Designing a minibinder against glycine cleavage system H protein

This site on glycine cleavage system H protein posed a mixed chemical problem: exposed hydrophobic and aromatic side chains lay among many carboxylates. A binder had to cover the greasy parts without stripping water from the acids and leaving them unpaired.

Target sequence: MSLPESFSYSEDHEWIDAIADSAAGATVKVGITSVATDRLGEVVFAELPQVGDSVEAGETCGEVESTKSVSDLYSPVTGTVTAVNDAVHDDYSIINNDPFGDGWLFEVEVESVGKLLTADEYAEANGV

Starting binder, 64 residues: SEFEERKRIFLETINVYKMVRDRLNRAGGKRARRLRRSLEYFKAYIERKFPEFEKYGLFELFNQ

The two are predicted to dock like this:
Amino acid sequence: MSLPESFSYSEDHEWIDAIADSAAGATVKVGITSVATDRLGEVVFAELPQVGDSVEAGETCGEVESTKSVSDLYSPVTGTVTAVNDAVHDDYSIINNDPFGDGWLFEVEVESVGKLLTADEYAEANGV
Amino acid sequence: SEFEERKRIFLETINVYKMVRDRLNRAGGKRARRLRRSLEYFKAYIERKFPEFEKYGLFELFNQ
């Protein structure tokens, strides 16, 4: 699965659906990349932040649990959570099947961004 | 074989279930409630995904 070029990516394998320089003041979706889902295997459960929660760039905000491991979820941005993807709680495999689309995890009204890479930078760093 | 590969994945998933349970044993409050919910999902997932292993007594591993 190819990396959307309009997204920005953290070193912790999370994405936002915006170019980093234009994200502050916007509301963005957050998810994990296909690199993360390939390493995790089949996702069984995810603990996500709730609407109204504050998240901070580079800090844990949840976790993802798979058939292989339990992994922390790190926010790529600082801001306030405005939505959570309820479809994920109905079927966690959507995270594996469509990580950049229907597998989004939560939305954030962005105050600031963390260290984010372009799709090309992320692809090079991860050999994809 | 496919049976041996499925058994390997089943045992690996049981190990994650036990990891979550160990975290629950050390948690309180809100985190404990969320971990308890996670364990319920894991058990249901394993029972649904790997039903063939019940007859071999392997579901007893939830309790070990």

All structures and outcomes here were computed from models of the interface, not measured. A script chose the edits, and each variant was compared with the best design so far, called the reference.

1. The variant with T13N and S38M on the binder had lower predicted affinity than the starting reference. Binder T13, in helix 1, had rested on target T67, while S38, in helix 2, had touched target F45 and hydrogen-bonded to E65. Methionine could not supply that hydroxyl, a possible cost, but the variant had no reliable pose to check.

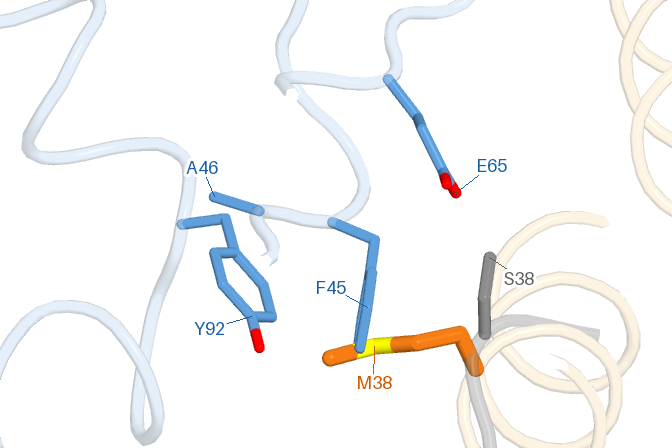
S38M overlaid on the earlier pose near target F45, A46, E65 and Y92, with the old side chain gray, the new one orange and target residues blue. Only one of the repeated predictions is pictured each time, with dashes for its possible hydrogen bonds; a bond that most other predictions lack is treated as absent in the text.

2. With R23W and F42W in place, predicted binding fell sharply. Binder R23 in helix 1 had formed a salt bridge with target E63, and F42 in helix 2 had sat against target V44 and E65. The edits removed a charge and enlarged a packed ring; either might explain why the complex could not be modelled with confidence.

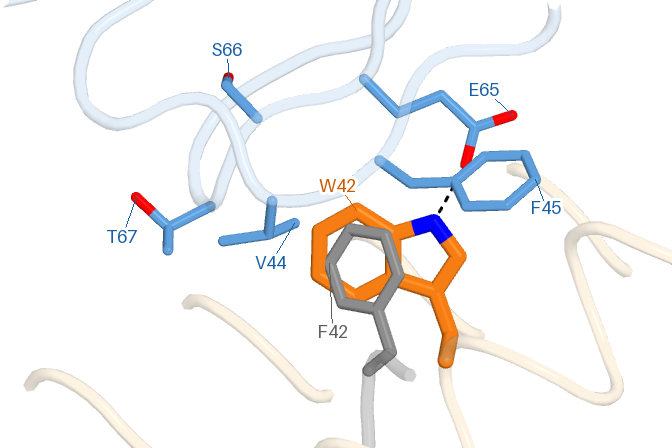
F42W with target V44, F45, E65, S66 and T67.

3. Due to V16I and S38F, the modelled interaction was badly undermined. Binder V16 in helix 1 had lain against target K68 and S69. Both edits added bulk at existing contacts, and S38F also removed the hydroxyl that bonded to target E65. Crowding was plausible, though the new placement was uncertain.

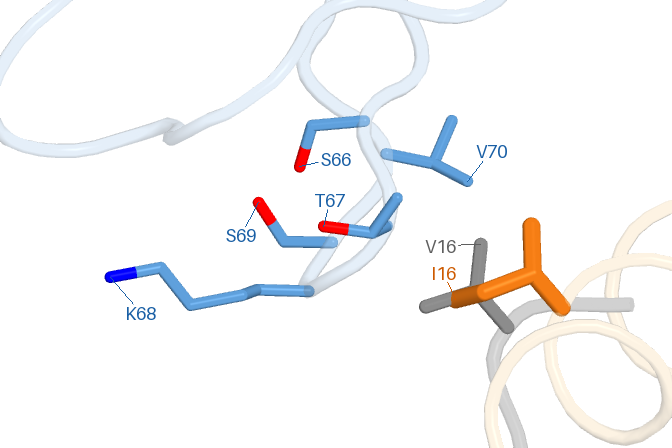
V16I with the target stretch from S66 to V70.

4. The E12D and V20T variant had decreased predicted affinity. In helix 1, binder E12 had leaned on target K68, and V20 had only grazed target E65 and V70. One edit shortened an acid and the other made a hydrophobic side chain polar. No dependable pose emerged to show which mattered.

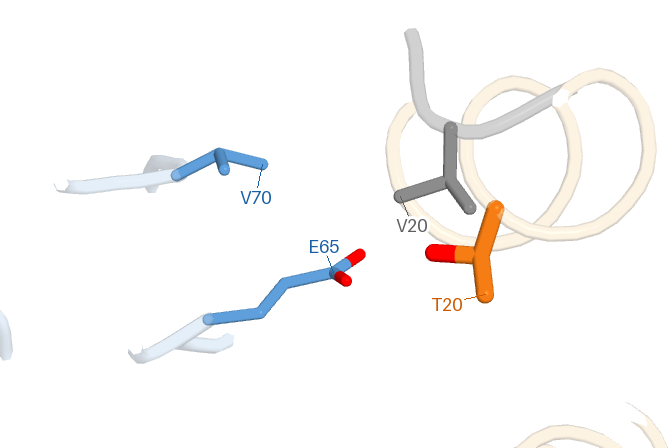
V20T with target E65 and V70.

5. With L35Q and K49P, computed binding dropped steeply, and the pose became uncertain. In helix 2, binder L35 had brushed target E63 and E65, and K49 had paired with target E42. Proline removed that charge and, lacking a backbone NH, may also have disturbed the helix.

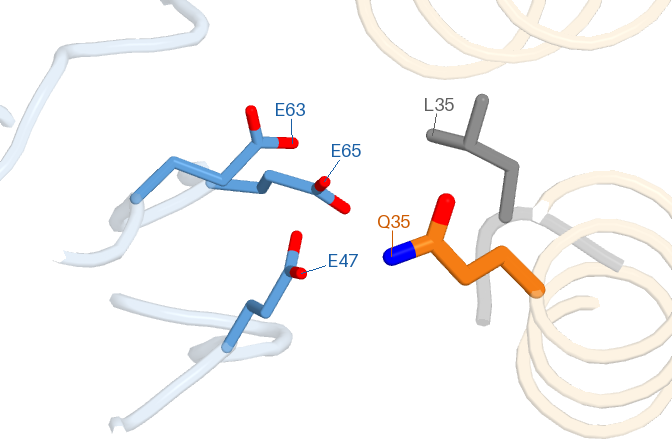
L35Q overlaid on the earlier pose near target E47, E63 and E65.

6. Due to R8A and E47M on the binder, the predicted interaction was reinforced, and this variant became the reference. Neither position, in helix 1 and helix 2 respectively, touched the target steadily before or after, so direct contacts did not explain the gain. The pose shifted, however. Binder V16 left target K68 and S69 for V44 and T67, binder V20 settled on target F45, and binder T13 lost target T67. Moving the valines onto more hydrophobic surface may have helped.

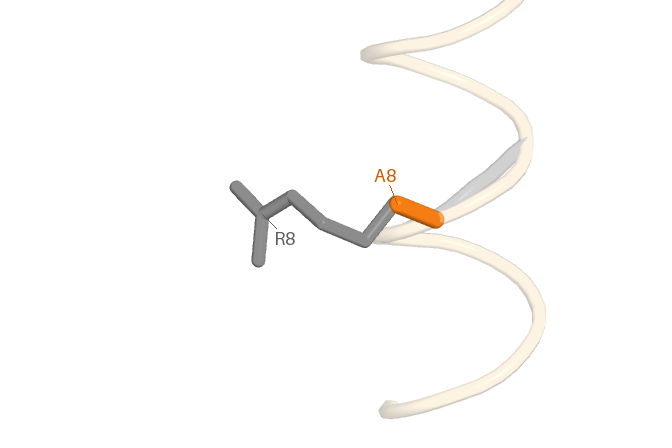
R8A, with the preceding binder overlaid on the variant's pose and no target residue close enough to draw.

7. The variant carrying R34L and Y41F had far lower predicted affinity and no trustworthy pose. In the new reference, binder R34 in helix 2 had lain along target E47, P49 and C61, forming a salt bridge to E47 and a hydrogen bond to the C61 backbone. Leucine could make neither polar link. Binder Y41, which had rested on target H89, lost its hydroxyl too, so the cost could not be divided.

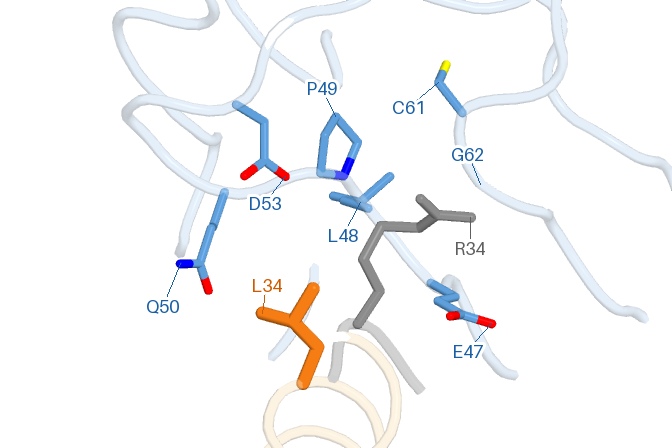
R34L with target E47 to Q50, D53, C61 and G62.

8. With M19Y and L35Y in place, predicted binding fell a long way. Binder M19 in helix 1 had just reached target E65, while L35 had packed against target E47. Two rigid rings may have fitted poorly where more pliable side chains had been, but the model could not place the variant securely.

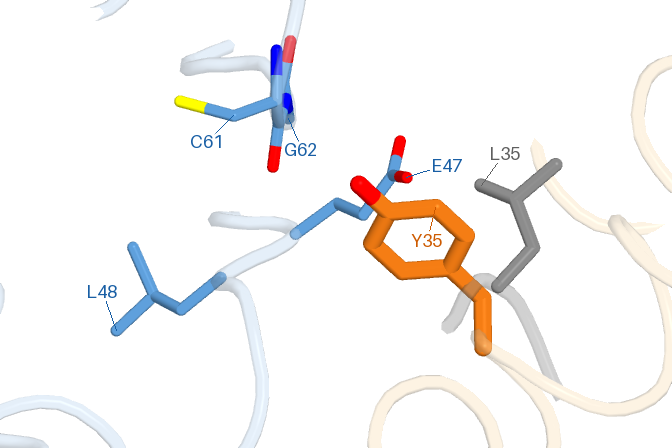
L35Y overlaid on the earlier pose near target E47, L48, C61 and G62.

9. Due to R23D and R37H, the computed interaction was severely weakened, leaving no credible pose. Binder R23 had bridged target E63 and E65, and R37 in helix 2 had lain on target Q50. Aspartate put a negative charge where two carboxylates had been matched by a positive one, a likely penalty, although R37H may have contributed.

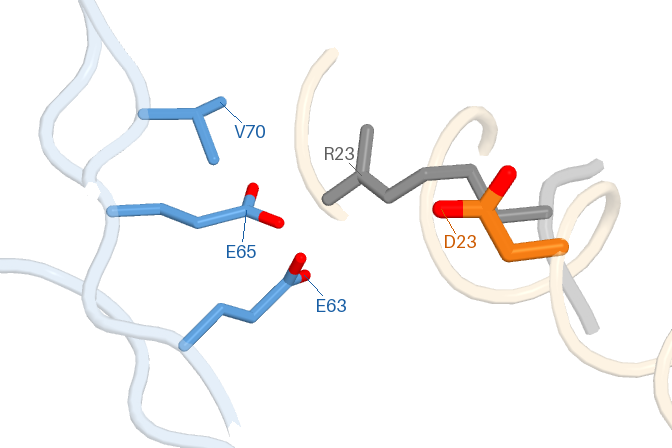
R23D with target E63, E65 and V70.

10. The E12P and Y45A variant showed a large decrease in predicted affinity. Binder E12 had touched target T67, and Y45 in helix 2 had covered target D90 and Y92. Proline could have distorted helix 1, while alanine removed a broad aromatic surface. Both explanations remained inferences, as the pose was unresolved.

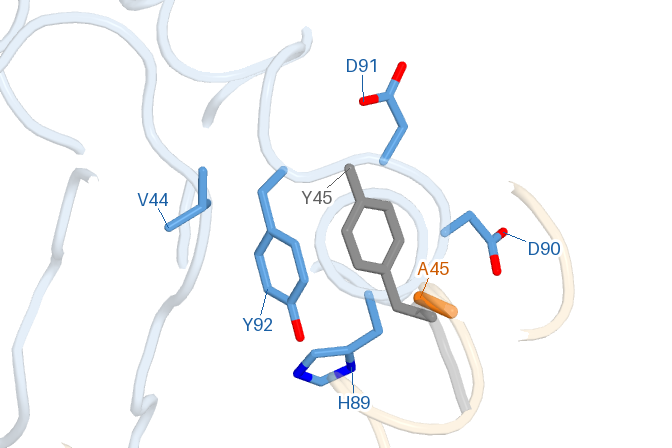
Y45A overlaid on the earlier pose near target V44 and H89 to Y92.

11. With E4L and R34F, modelled binding fell heavily, again without a settled pose. Binder E4 in helix 1 had made no lasting target contact, which made R34F the likelier cause. Like leucine, phenylalanine offered bulk but nothing to pair with target E47 or the C61 backbone.

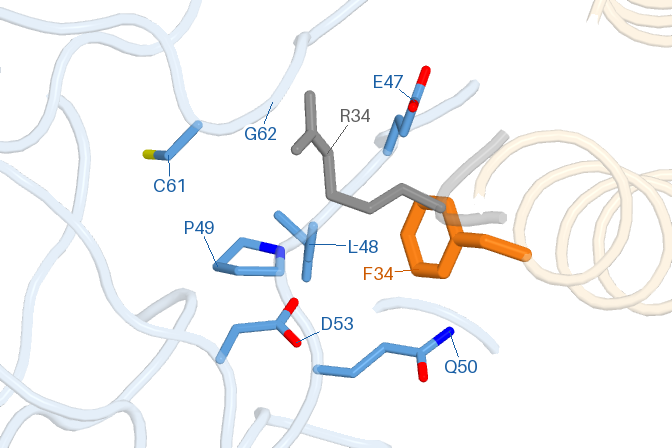
R34F with target E47 to Q50, D53, C61 and G62.

12. Due to S1D and T13I, the predicted interaction was greatly reinforced, and this variant became the reference, retaining R8A and E47M. Binder position 1, at the terminus, had no steady target contact in either form. T13 had none either, but I13 reached target V44, and this added hydrophobic packing probably helped, although the edit was not tested alone. The backbones of binder R33 and F42 also gained hydrogen bonds to target Q50 and Y92, respectively, while binder K30 lost touch with target D53.

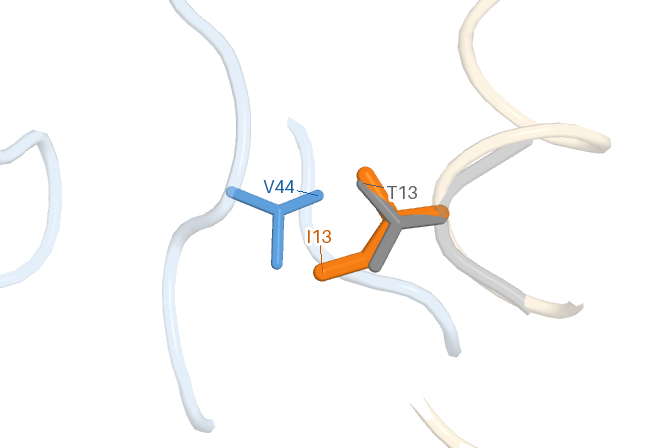
T13I with target V44.

13. The variant with E12D and Y45F roughly matched the reference in predicted affinity and was not carried forward. Binder D12 skimmed target T67 just as E12 had. Binder F45 kept the packing on target D91 and Y92 but lost D90, suggesting that the ring mattered more than its hydroxyl. The tolerance of E12D also cast suspicion on V20T in variant 4, though the pose had changed since then.

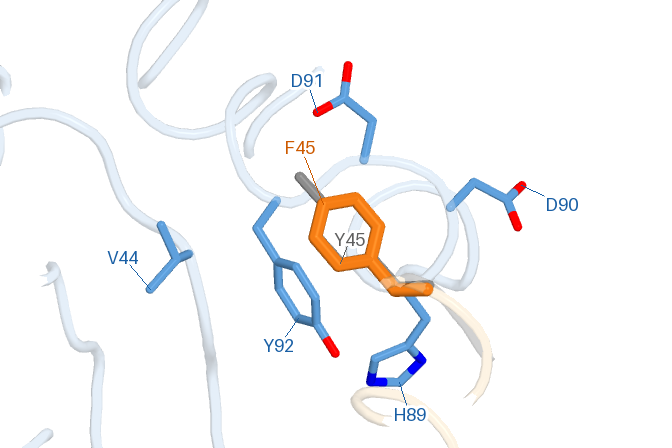
Y45F with target V44 and H89 to Y92.

14. With E12H and F42Y in place, predicted binding fell sharply. Binder F42 had nestled against target V44, F45 and Y92. Y42 instead lay on target F45 and H89 and hydrogen-bonded to H89, Y92 and the A46 backbone. Binder H12 traded a faint contact with target T67 for packing on D90 and a hydrogen bond to its backbone. The pose shifted: binder V16 moved onto target Y92 and binder R37 bonded to target Q50, but binder I13 and V16 both left target V44. The new hydrogen bonds apparently did not repay that lost hydrophobic packing.

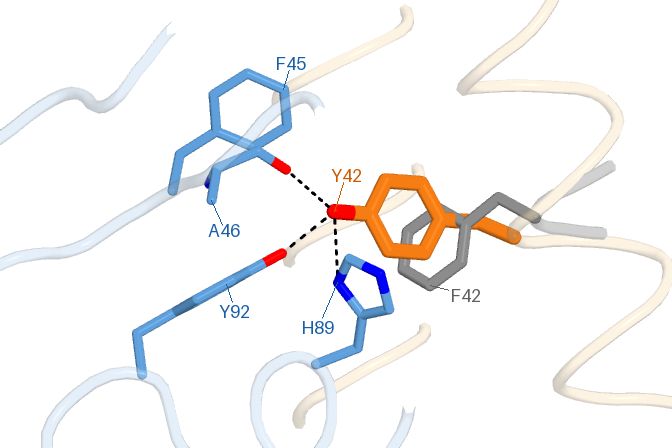
F42Y near target F45, A46, H89 and Y92, with the preceding binder overlaid on the variant's pose.

15. Due to R37T and S38K, the modelled interaction was strongly undermined, and no firm pose was found. Binder R37 had rested on target Q50, and S38 had fitted against target F45 and E47. Lysine might have seemed suited to the nearby acid, but it was now the third larger residue at 38 in a losing pair, hinting at limited room.

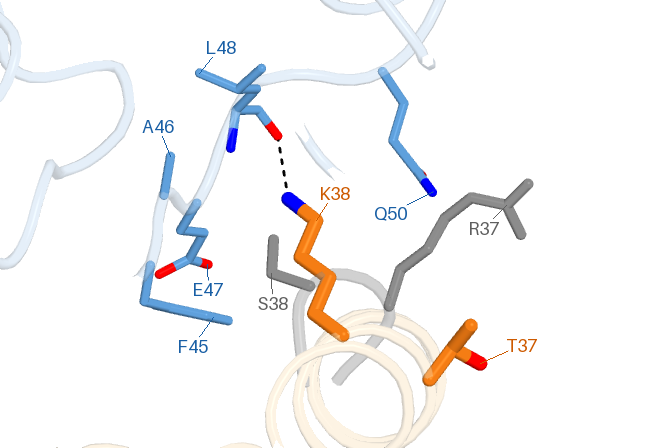
S38K and R37T with target F45, A46, E47, L48 and Q50.

16. The L35N and F42W variant had much lower predicted affinity and could not be positioned reliably. Asparagine put a shorter, polar group where binder L35 had met target E47. Tryptophan may have been too large for the spot that binder F42 filled among target V44, F45 and Y92.

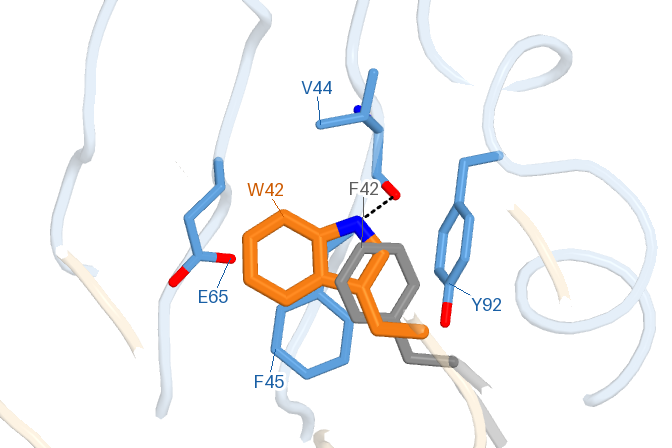
F42W with target V44, F45, E65 and Y92.

17. With L35A and Y45E, computed binding dropped far below the reference, and the pose was in doubt. Alanine cut back the binder side chain that had touched target E47. Glutamate replaced the binder ring lying on target D90, D91 and Y92, probably losing packing while bringing like charges together.

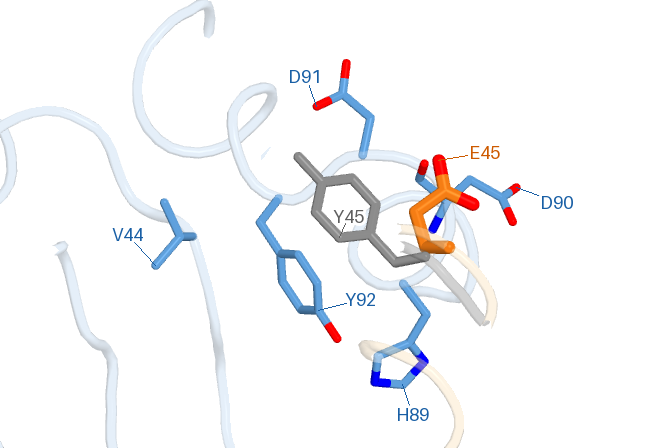
Y45E overlaid on the earlier pose near target V44 and H89 to Y92.

18. Due to R23Y and F42K, the predicted interaction was greatly weakened, with no convincing pose. Tyrosine could not replace the salt bridges from binder R23 to target E63 and E65. Lysine at binder 42 put a charge where a ring had covered target V44, F45 and Y92. Positive charge presumably helped only where it faced acids.

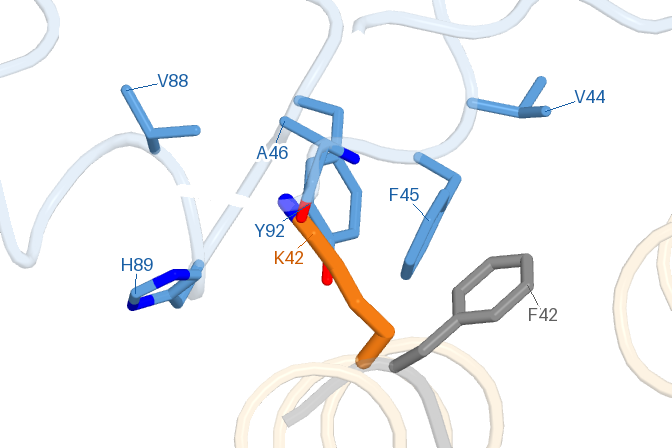
F42K overlaid on the earlier pose near target V44, F45, A46, V88, H89 and Y92.

The best design was variant 12, carrying S1D, R8A, T13I and E47M. Its interface was confidently modelled, and its predicted binding was far better than that of the start.

Final binder: DEFEERKAIFLEIINVYKMVRDRLNRAGGKRARRLRRSLEYFKAYIMRKFPEFEKYGLFELFNQ

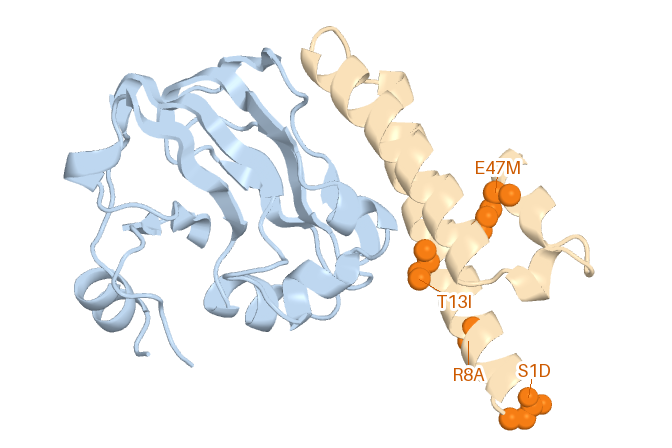
The whole final complex, with the target pale blue, the binder pale orange and side chains that differ from the start as orange spheres.

The predictions favored a hydrophobic center, with binder I13, V16, V20 and F42 covering target V44, F45 and Y92. Beside it, they favored arginines facing acids: binder R23 at target E63 and E65, R31 at target E47 and E63, R34 at target E47 and the C61 backbone, and R48 at target D90. The binder also did best in the models with a small serine at 38, leucine at 35 and an aromatic ring, tyrosine or phenylalanine, at 45.

Because the edits came in pairs, the warnings for individual positions remained inferences. The predictions argued against replacing binder R23 or R34 with neutral or acidic residues, enlarging S38, making F42 bulkier or more polar, removing the ring at 45, and putting proline in the helices.